# A minibinder against an archaeal aminoacyl-tRNA deacylase

Our target was an archaeal aminoacyl-tRNA deacylase, or possibly one domain of it, and our binder had 76 residues. Every structure and binding effect here came from computation, and none from measurement.

Target sequence: MEKTNPMRHLDRLKIPYEAIYYDGQGLNGMEIAEANGQDPNRVFKSLMTMGKEKCYYCFLVPVSGELDLKKAAASVGEKSVSMLKSDQLLPLMGYVHGGCSPLCTKRPVTVVIDESAKKEDYMYFSAGKVGCQLKVKVEDLPKMMEFRFADIRRPESVQ

Starting binder: EKFEDFTEEEQEIVADQRQQVRGSLPYYEADGYSLKNEGDYKKIFGLYMMYLEANYPDASEESLNRIKTFVMDEVR

Here is the predicted structure of the unmutated complex.
């Protein structure tokens, strides 16, 4: 199958990755992790947001958790950030919902990854299309993009 | 139009588009879009066409319109 732009990016940088394909129909991130036999704490969703002055931020949190918008704003020095609306995502970032990647966005983003990733040796995040993920070594993240780690996850819920 | 009326190359694009629409459409619906509303339908149609143009720049606009219409008819 044809490679995505994030895959081509990693290929150019000679960063090893595994492409994982799955049926993306109707499943949330937790359900996808379960269907693929993945640890949900290693599967990260990419949440596209905007602060003031149309600055864009991509926050990665485990599918087992939720983004804390106040912590997210603090991590990048904003008073607040808000989720891009569904109709803004594709024109601004170049991705459909469920297929957002921190790599190769249409407009520049600042990337923040939830610090829980630090304790993992590998992680998964979208390859830029619904139904496709990249499995990469966490140690390779600085080779593929500028980012920082921060605590941006809501406190866990027992729901 | 039937799936079999598309070329093999077009059928691969149809398969990709099905996946993207089925995976992303619930998010539009959660934001209050409805495919039964003509304005919402036209807007969502345009967004998925933007996806196709960006990901399949070598395909003709006519081919992409046929594919998009086919997939949107399936979900509408």
């Amino acid at each position: 199958m044809e490679k995505t732009n994030p895959m081509r990016h990693l290929d150019r940088l000679k960063i090893p990755y595994e492409a994982i394909y799955y049926d993306g129909q109707g499943l949330n991130g937790m359900e996808i992790a379960e269907a693929n036999g993945q640890d949900p704490n290693r599967v990260f969703k990419s949440l596209m947001t905007m602060g003031k002055e149309k600055c864009y931020y991509c926050f990665l949190v485990p599918v087992s958790g939720e983004l804390d918008l106040k912590k997210a704003a603090a991590s990048v020095g904003e008073k607040s950030v808000s989720m891009l609306k569904s109709d803004q995502l594709l024109p601004l970032m170049g991705y459909v919902h469920g297929g957002c990647s921190p790599l190769c966005t249409k407009r520049p983003v600042t990337v923040v990854i939830d610090e829980s990733a630090k304790k993992e040796d590998y992680m998964y995040f979208s390859a830029g299309k619904v139904g496709c993920q990249l499995k990469v070594k966490v140690e390779d993240l600085p080779k593929m993009m500028e980012f920082r780690f921060a605590d941006i996850r809501r406190p866990e819920s027992v729901q | 139009e039937k799936f079999e009326d598309f070329t093999e190359e077009e059928q691969e694009i149809v398969a990709d588009q099905r996946q993207q629409v089925r995976g992303s459409l619930p998010y539009y619906e959660a934001d209050g879009y409805s495919l039964k509303n003509e304005g919402d339908y036209k807007k969502i149609f345009g967004l998925y066409m933007m996806y196709l143009e960006a990901n399949y720049p070598d395909a003709s606009e006519e081919s992409l319109n046929r594919i998009k219409t086919f997939v949107m008819d399936e979900v509408r």

The site on the target combined a helical patch, carrying S86, D87, L90 and P91, with loops presenting G24 and Q25, V96 and H97, and K129 and V130. The binder met it mainly with helices 1 and 2. Each candidate added a few mutations to the best binder so far, the working design, and was compared with it.

## The target's helical patch and its neighbours

We began with D31T, M50D and Y51F, and computed binding dropped sharply. The binder's D31 had hydrogen-bonded to target S86, M50 had rested against target L90 and P91, and Y51 against target V96. The candidate had no reliable pose. Putting a charge against two nonpolar residues was plausibly costly, though the three changes could not be separated.

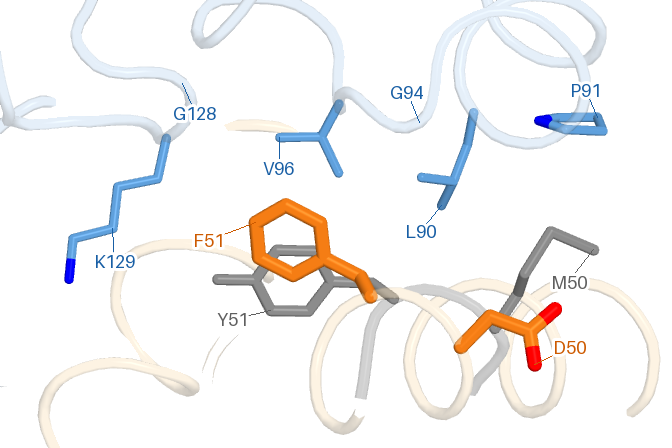
Y51F and M50D near target L90, P91 and V96, with old side chains gray, new ones orange and target residues blue. In every panel, a dashed line is a polar contact in that particular model; the text follows the consensus of the predictions, so the two can differ.

Y28N, D31T and Y33K together scored far below the working design. Both tyrosines had lain against the target, Y28 on S86 and Y33 on D87, where it also made a hydrogen bond. The model could not place this candidate with confidence, perhaps because both rings and the aspartate had left one small patch at once.

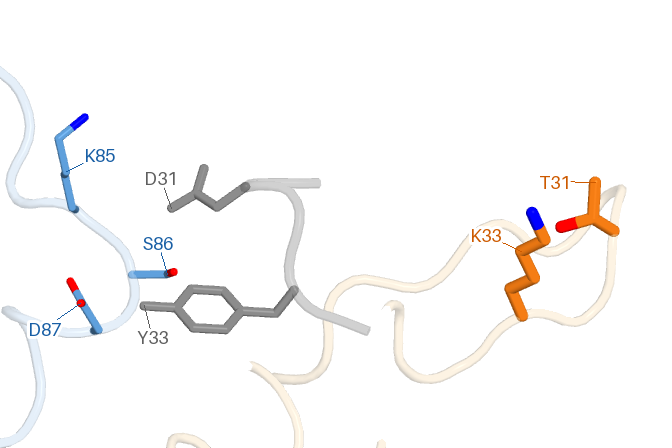
D31T and Y33K near target S86 and D87, with the variant laid onto the earlier pose.

With D16P, K43D and L47F, the binder was much less likely to bind, by the model, and its position became uncertain. Two salt bridges were at stake: D16 to target K129, and K43 to target D87. Proline tends to disrupt helices, aspartate would repel D87, and phenylalanine might crowd the spot where L47 had met target D87 and P91.

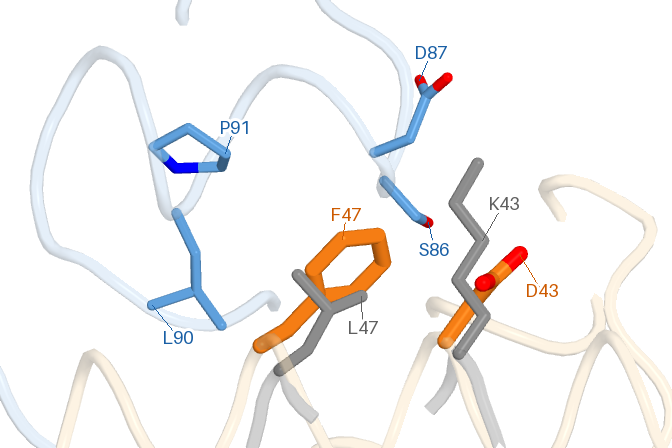
L47F and K43D near target D87, L90 and P91.

Next came Q20L, Y27R and N55K, which also sent computed binding far down. The binder's Q20 had hydrogen-bonded to the backbone of target V130, something a leucine side chain cannot do. Y27 had leaned on target H97, and N55 had brushed target K129, an unpromising neighbour for lysine. No dependable pose emerged to distinguish these explanations.

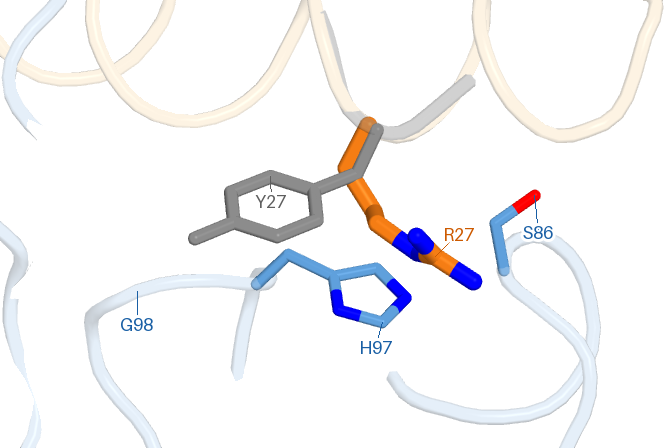
Y27R near target S86 and H97, with the variant laid onto the earlier pose.

## Helix 1 along target H97 and S86

For Y27A with E29F, computed binding went up. Alanine still sat against target H97, so that contact did not require a ring, while position 29 had no lasting target contact before or after. Elsewhere, the binder's Q19 gained a hydrogen bond to the backbone of target V130. Perhaps the smaller residue let helix 1 settle differently. Both mutations entered the working design.

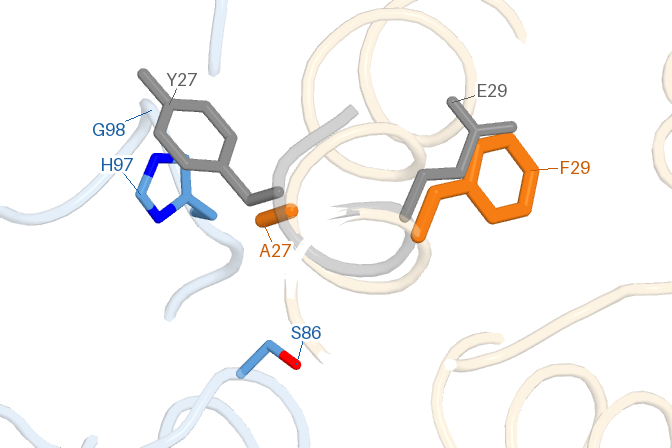
Y27A and E29F, with target S86, H97 and G98.

Y28F, M49F and A54L scored above that design, and all three were carried forward. Phenylalanine at 28 lay against target S86 and D87 just as tyrosine now did, suggesting that the hydroxyl was dispensable. Position 49 stayed clear of the target, and L54 newly grazed target L90, G94 and K106. Such small changes in contact did little to explain the gain.

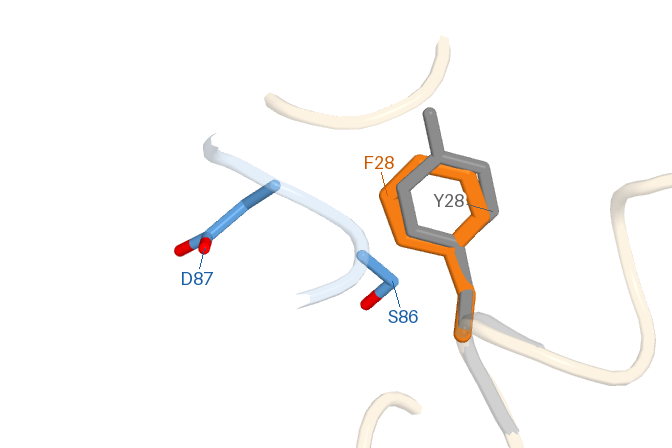
Y28F beside target S86 and D87.

The candidate carrying Q20H, F28Q and Y51K was far less likely to bind, by the model, and had no trustworthy pose. It altered the glutamine bonded to target V130 and removed the ring from target S86 and D87. It also put a positive charge where Y51 had lightly touched target L90, V96 and K129. Any of these could have hurt.

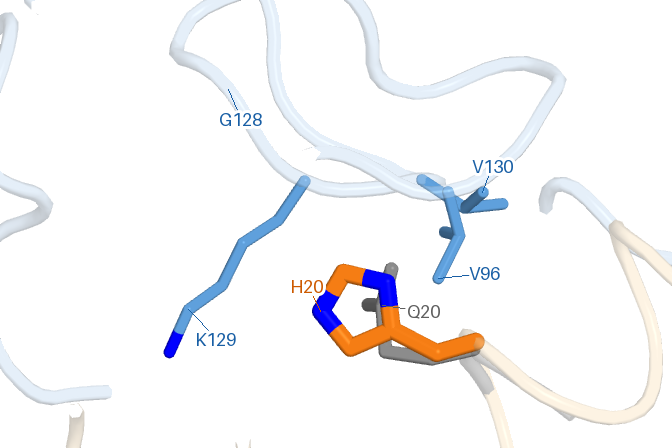
Q20H near target V96, K129 and V130, with the variant laid onto the earlier pose.

F28Y, D31S and L47I lowered computed binding steeply, again leaving the pose uncertain. Tyrosine at 28 had been accommodated earlier, so suspicion fell more on the other two. Serine might have been too short to reproduce D31's hydrogen bonds to target S86. Isoleucine, which branches nearer the backbone than leucine, might have fitted poorly against target D87 and P91.

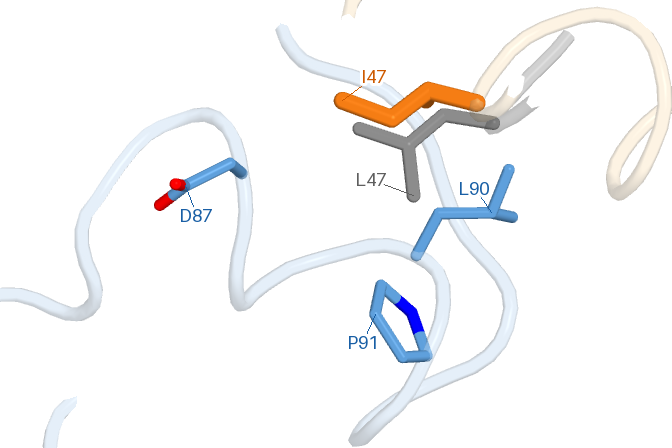
L47I beside target D87, L90 and P91.

## The target's loops around Q25 and K129

R22L, G23Y and F28W scored far below the working design, although this time we had a pose to read. The binder's L22 lost arginine's contact with target Q25, its Y23 pressed against target G24 and V130, and W28 stayed on target S86 and D87. New contacts appeared elsewhere, including Q20 and Y48 on target V96. But S24 left target V96 and H97, and D16 stopped packing against target K129. The added bulk may have displaced helix 1.

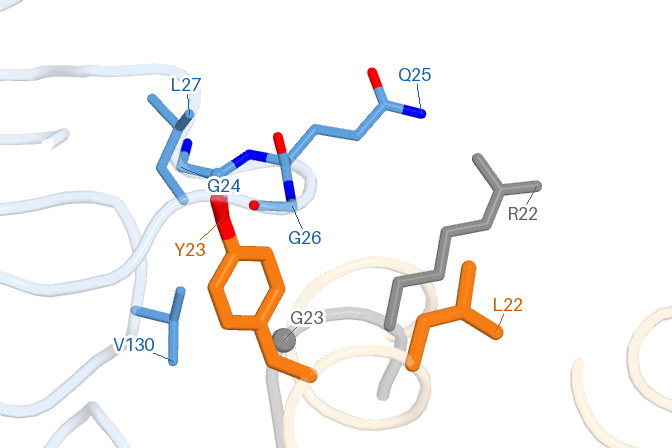
G23Y and R22L near target G24, Q25 and V130.

Computed binding fell a long way with R22E, M50Y and N55A. Glutamate still reached target Q25, but tyrosine at 50 kept only target L90 and lost P91, perhaps because a rigid ring could not adapt as methionine had. Around target K129, the light touch from position 55, the packing from D16 and a hydrogen bond from Y56 all disappeared.

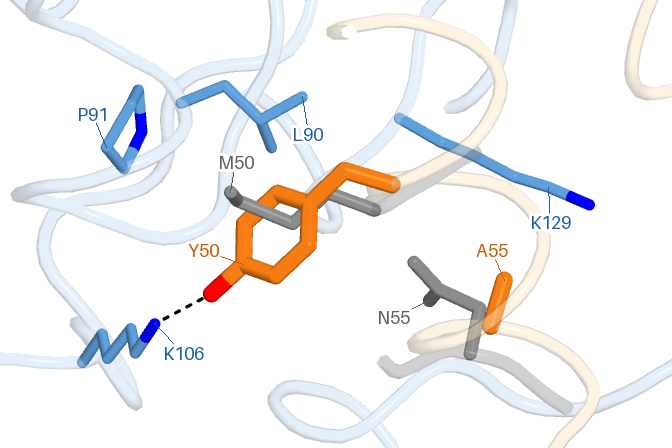
M50Y and N55A near target L90, P91 and K129.

Q19H, K43E and L47F left the binder much less likely to bind, by the model. Q19 had lain against target V130, and K43 and L47 against target D87. No convincing pose remained. This candidate shared two features with the third one, an acid facing D87 and a ring at 47, so neither could be blamed alone.

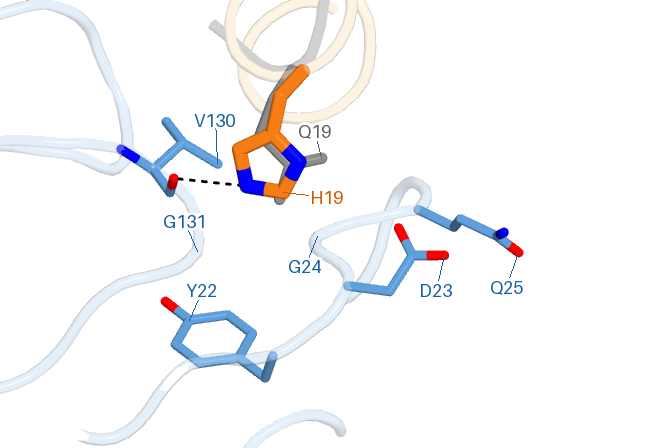
Q19H near target G24, Q25 and V130.

With S24I, F28W and N55V, computed binding was far lower. The binder's I24 kept target V96 but lost H97, W28 kept target S86 but lost D87, and V55 brushed target E2 instead of K129. Although Y51 gained packing on target V96, D16 and Y56 lost contacts with target K129, and Q19 with target V130. Once more, larger residues may have shifted helix 1.

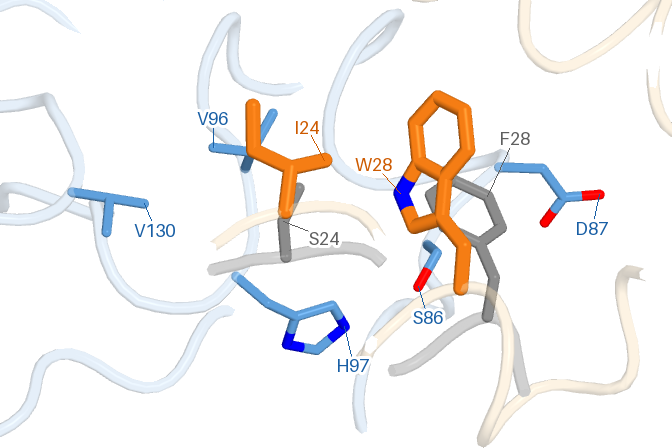
S24I and F28W near target S86, D87, V96 and H97.

D16N, Y33V and Y56R scored far below the working design and could not be placed reliably. Asparagine removed the charge behind the salt bridge to target K129, while arginine put a like charge where Y56 had hydrogen-bonded to that lysine. Valine had no hydroxyl to replace Y33's bond to target D87.

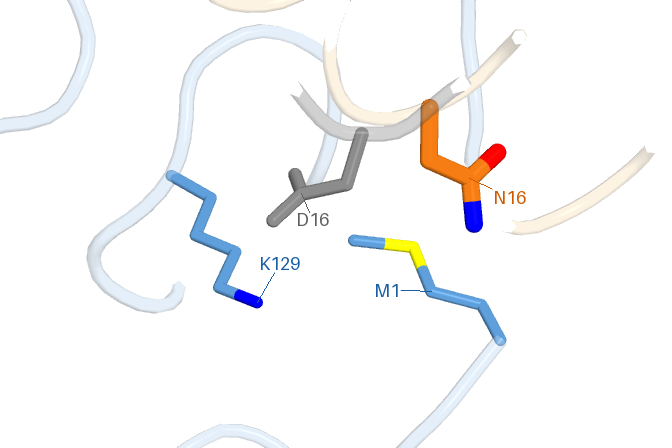
D16N near target M1 and K129, with the variant laid onto the earlier pose.

## The binder's outer positions and polar contacts

Q17I, K36A and K68L made the binder more likely to bind, by the model, and joined the working design. None of these positions held a steady target contact before or after, and Y56 actually lost its hydrogen bond to target K129. The contacts did not explain the result, though an effect on the binder's own fold was possible.

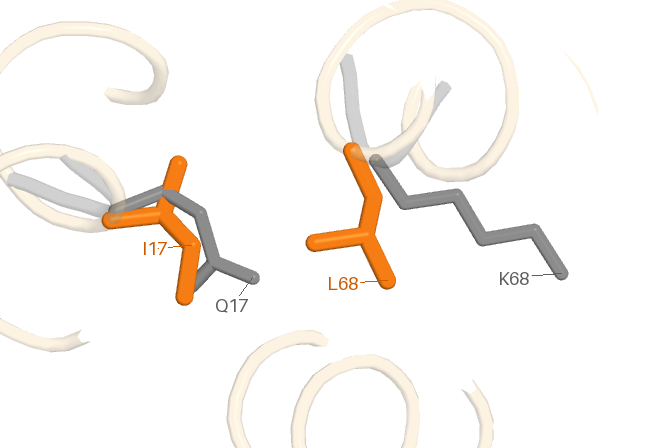
Q17I and K68L, with no target residue close enough to be drawn.

A27Y and L54A restored two starting residues, and computed binding went down. Tyrosine met target H97 just as alanine had, while A54 gave up leucine's light contact with target L90 and G94. This supported keeping the pair A27 and L54, without showing which mattered more.

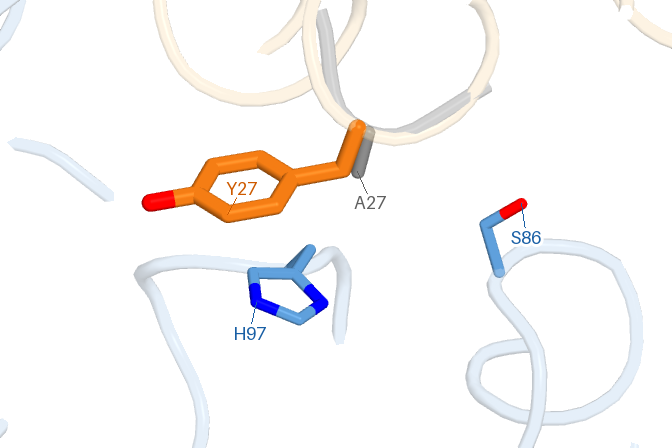
A27Y beside target S86 and H97.

Q20L, R22K and D31E scored far below the working design, with no credible pose. Lysine kept the charge of R22, which had touched target Q25, and glutamate kept that of D31. Still, glutamate's extra length might have spoiled the hydrogen bonds to target S86, and leucine again removed the amide beside target V130.

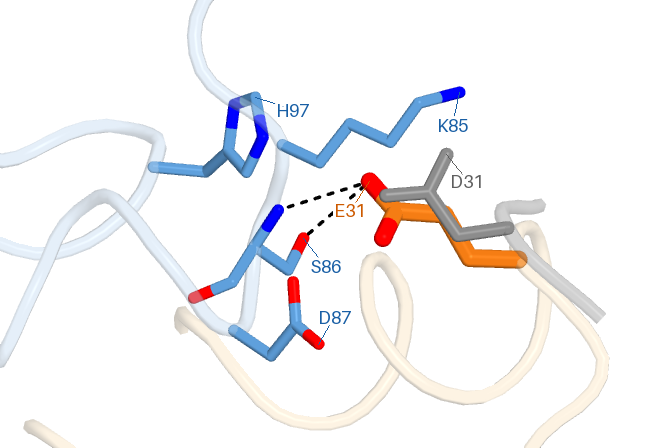
D31E near target K85, S86 and D87.

K43H with Y56D brought computed binding down. Histidine, shorter than lysine and usually neutral, only skimmed target D87, and the salt bridge was gone. Aspartate at 56 offered the opposite charge to target K129, yet lost even tyrosine's faint contact. The missing salt bridge seemed the likelier cause, though it was not tested alone.

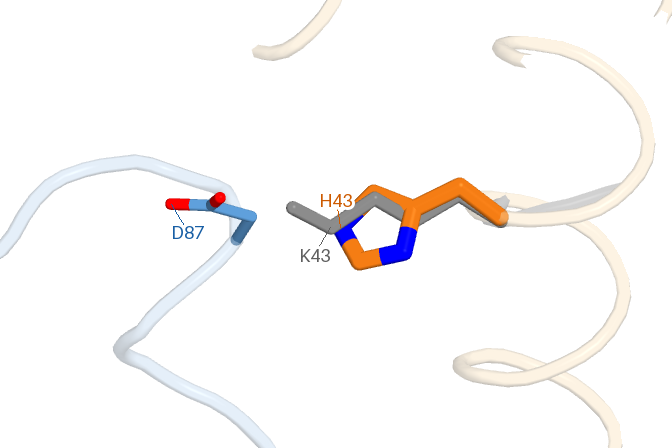
K43H beside target D87.

## What this target wants

The best design carried Q17I, Y27A, Y28F, E29F, K36A, M49F, A54L and K68L. It scored far above the start and had a confidently predicted interface.

Final binder: EKFEDFTEEEQEIVADIRQQVRGSLPAFFADGYSLANEGDYKKIFGLYFMYLELNYPDASEESLNRILTFVMDEVR

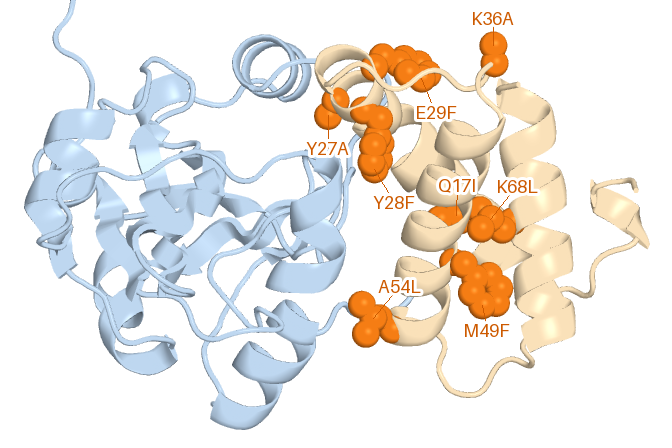
The final complex, with the target pale blue, the binder pale orange and side chains that differ from the start as orange spheres.

Because mutations always came in groups, the lessons for single positions were inferences. The predictions favored two complementary charges on the binder, D16 facing target K129 and K43 facing target D87. They also favored keeping its hydrogen-bonding residues: Q19 and Q20 at the backbone of target V130, D31 at target S86, and Y33 at target D87. R22 supplied a long side chain against target Q25.

For packing, the predictions favored small binder residues at 24 and 27, beside target V96 and H97, and phenylalanine at 28 over target S86 and D87. On helix 2, they favored L47, M50 and Y51 against the nonpolar surface of target L90 and P91, with L54 at its edge.

They disfavored candidates with an acid facing target D87, a charge at binder position 50 or 51, or extra bulk at 23, 24 or 28. Even conservative replacements of Q20, D31 or L47 appeared only in candidates with much weaker predicted binding. What this target seemed to want was a binder that kept those anchors intact while its surrounding positions were adjusted.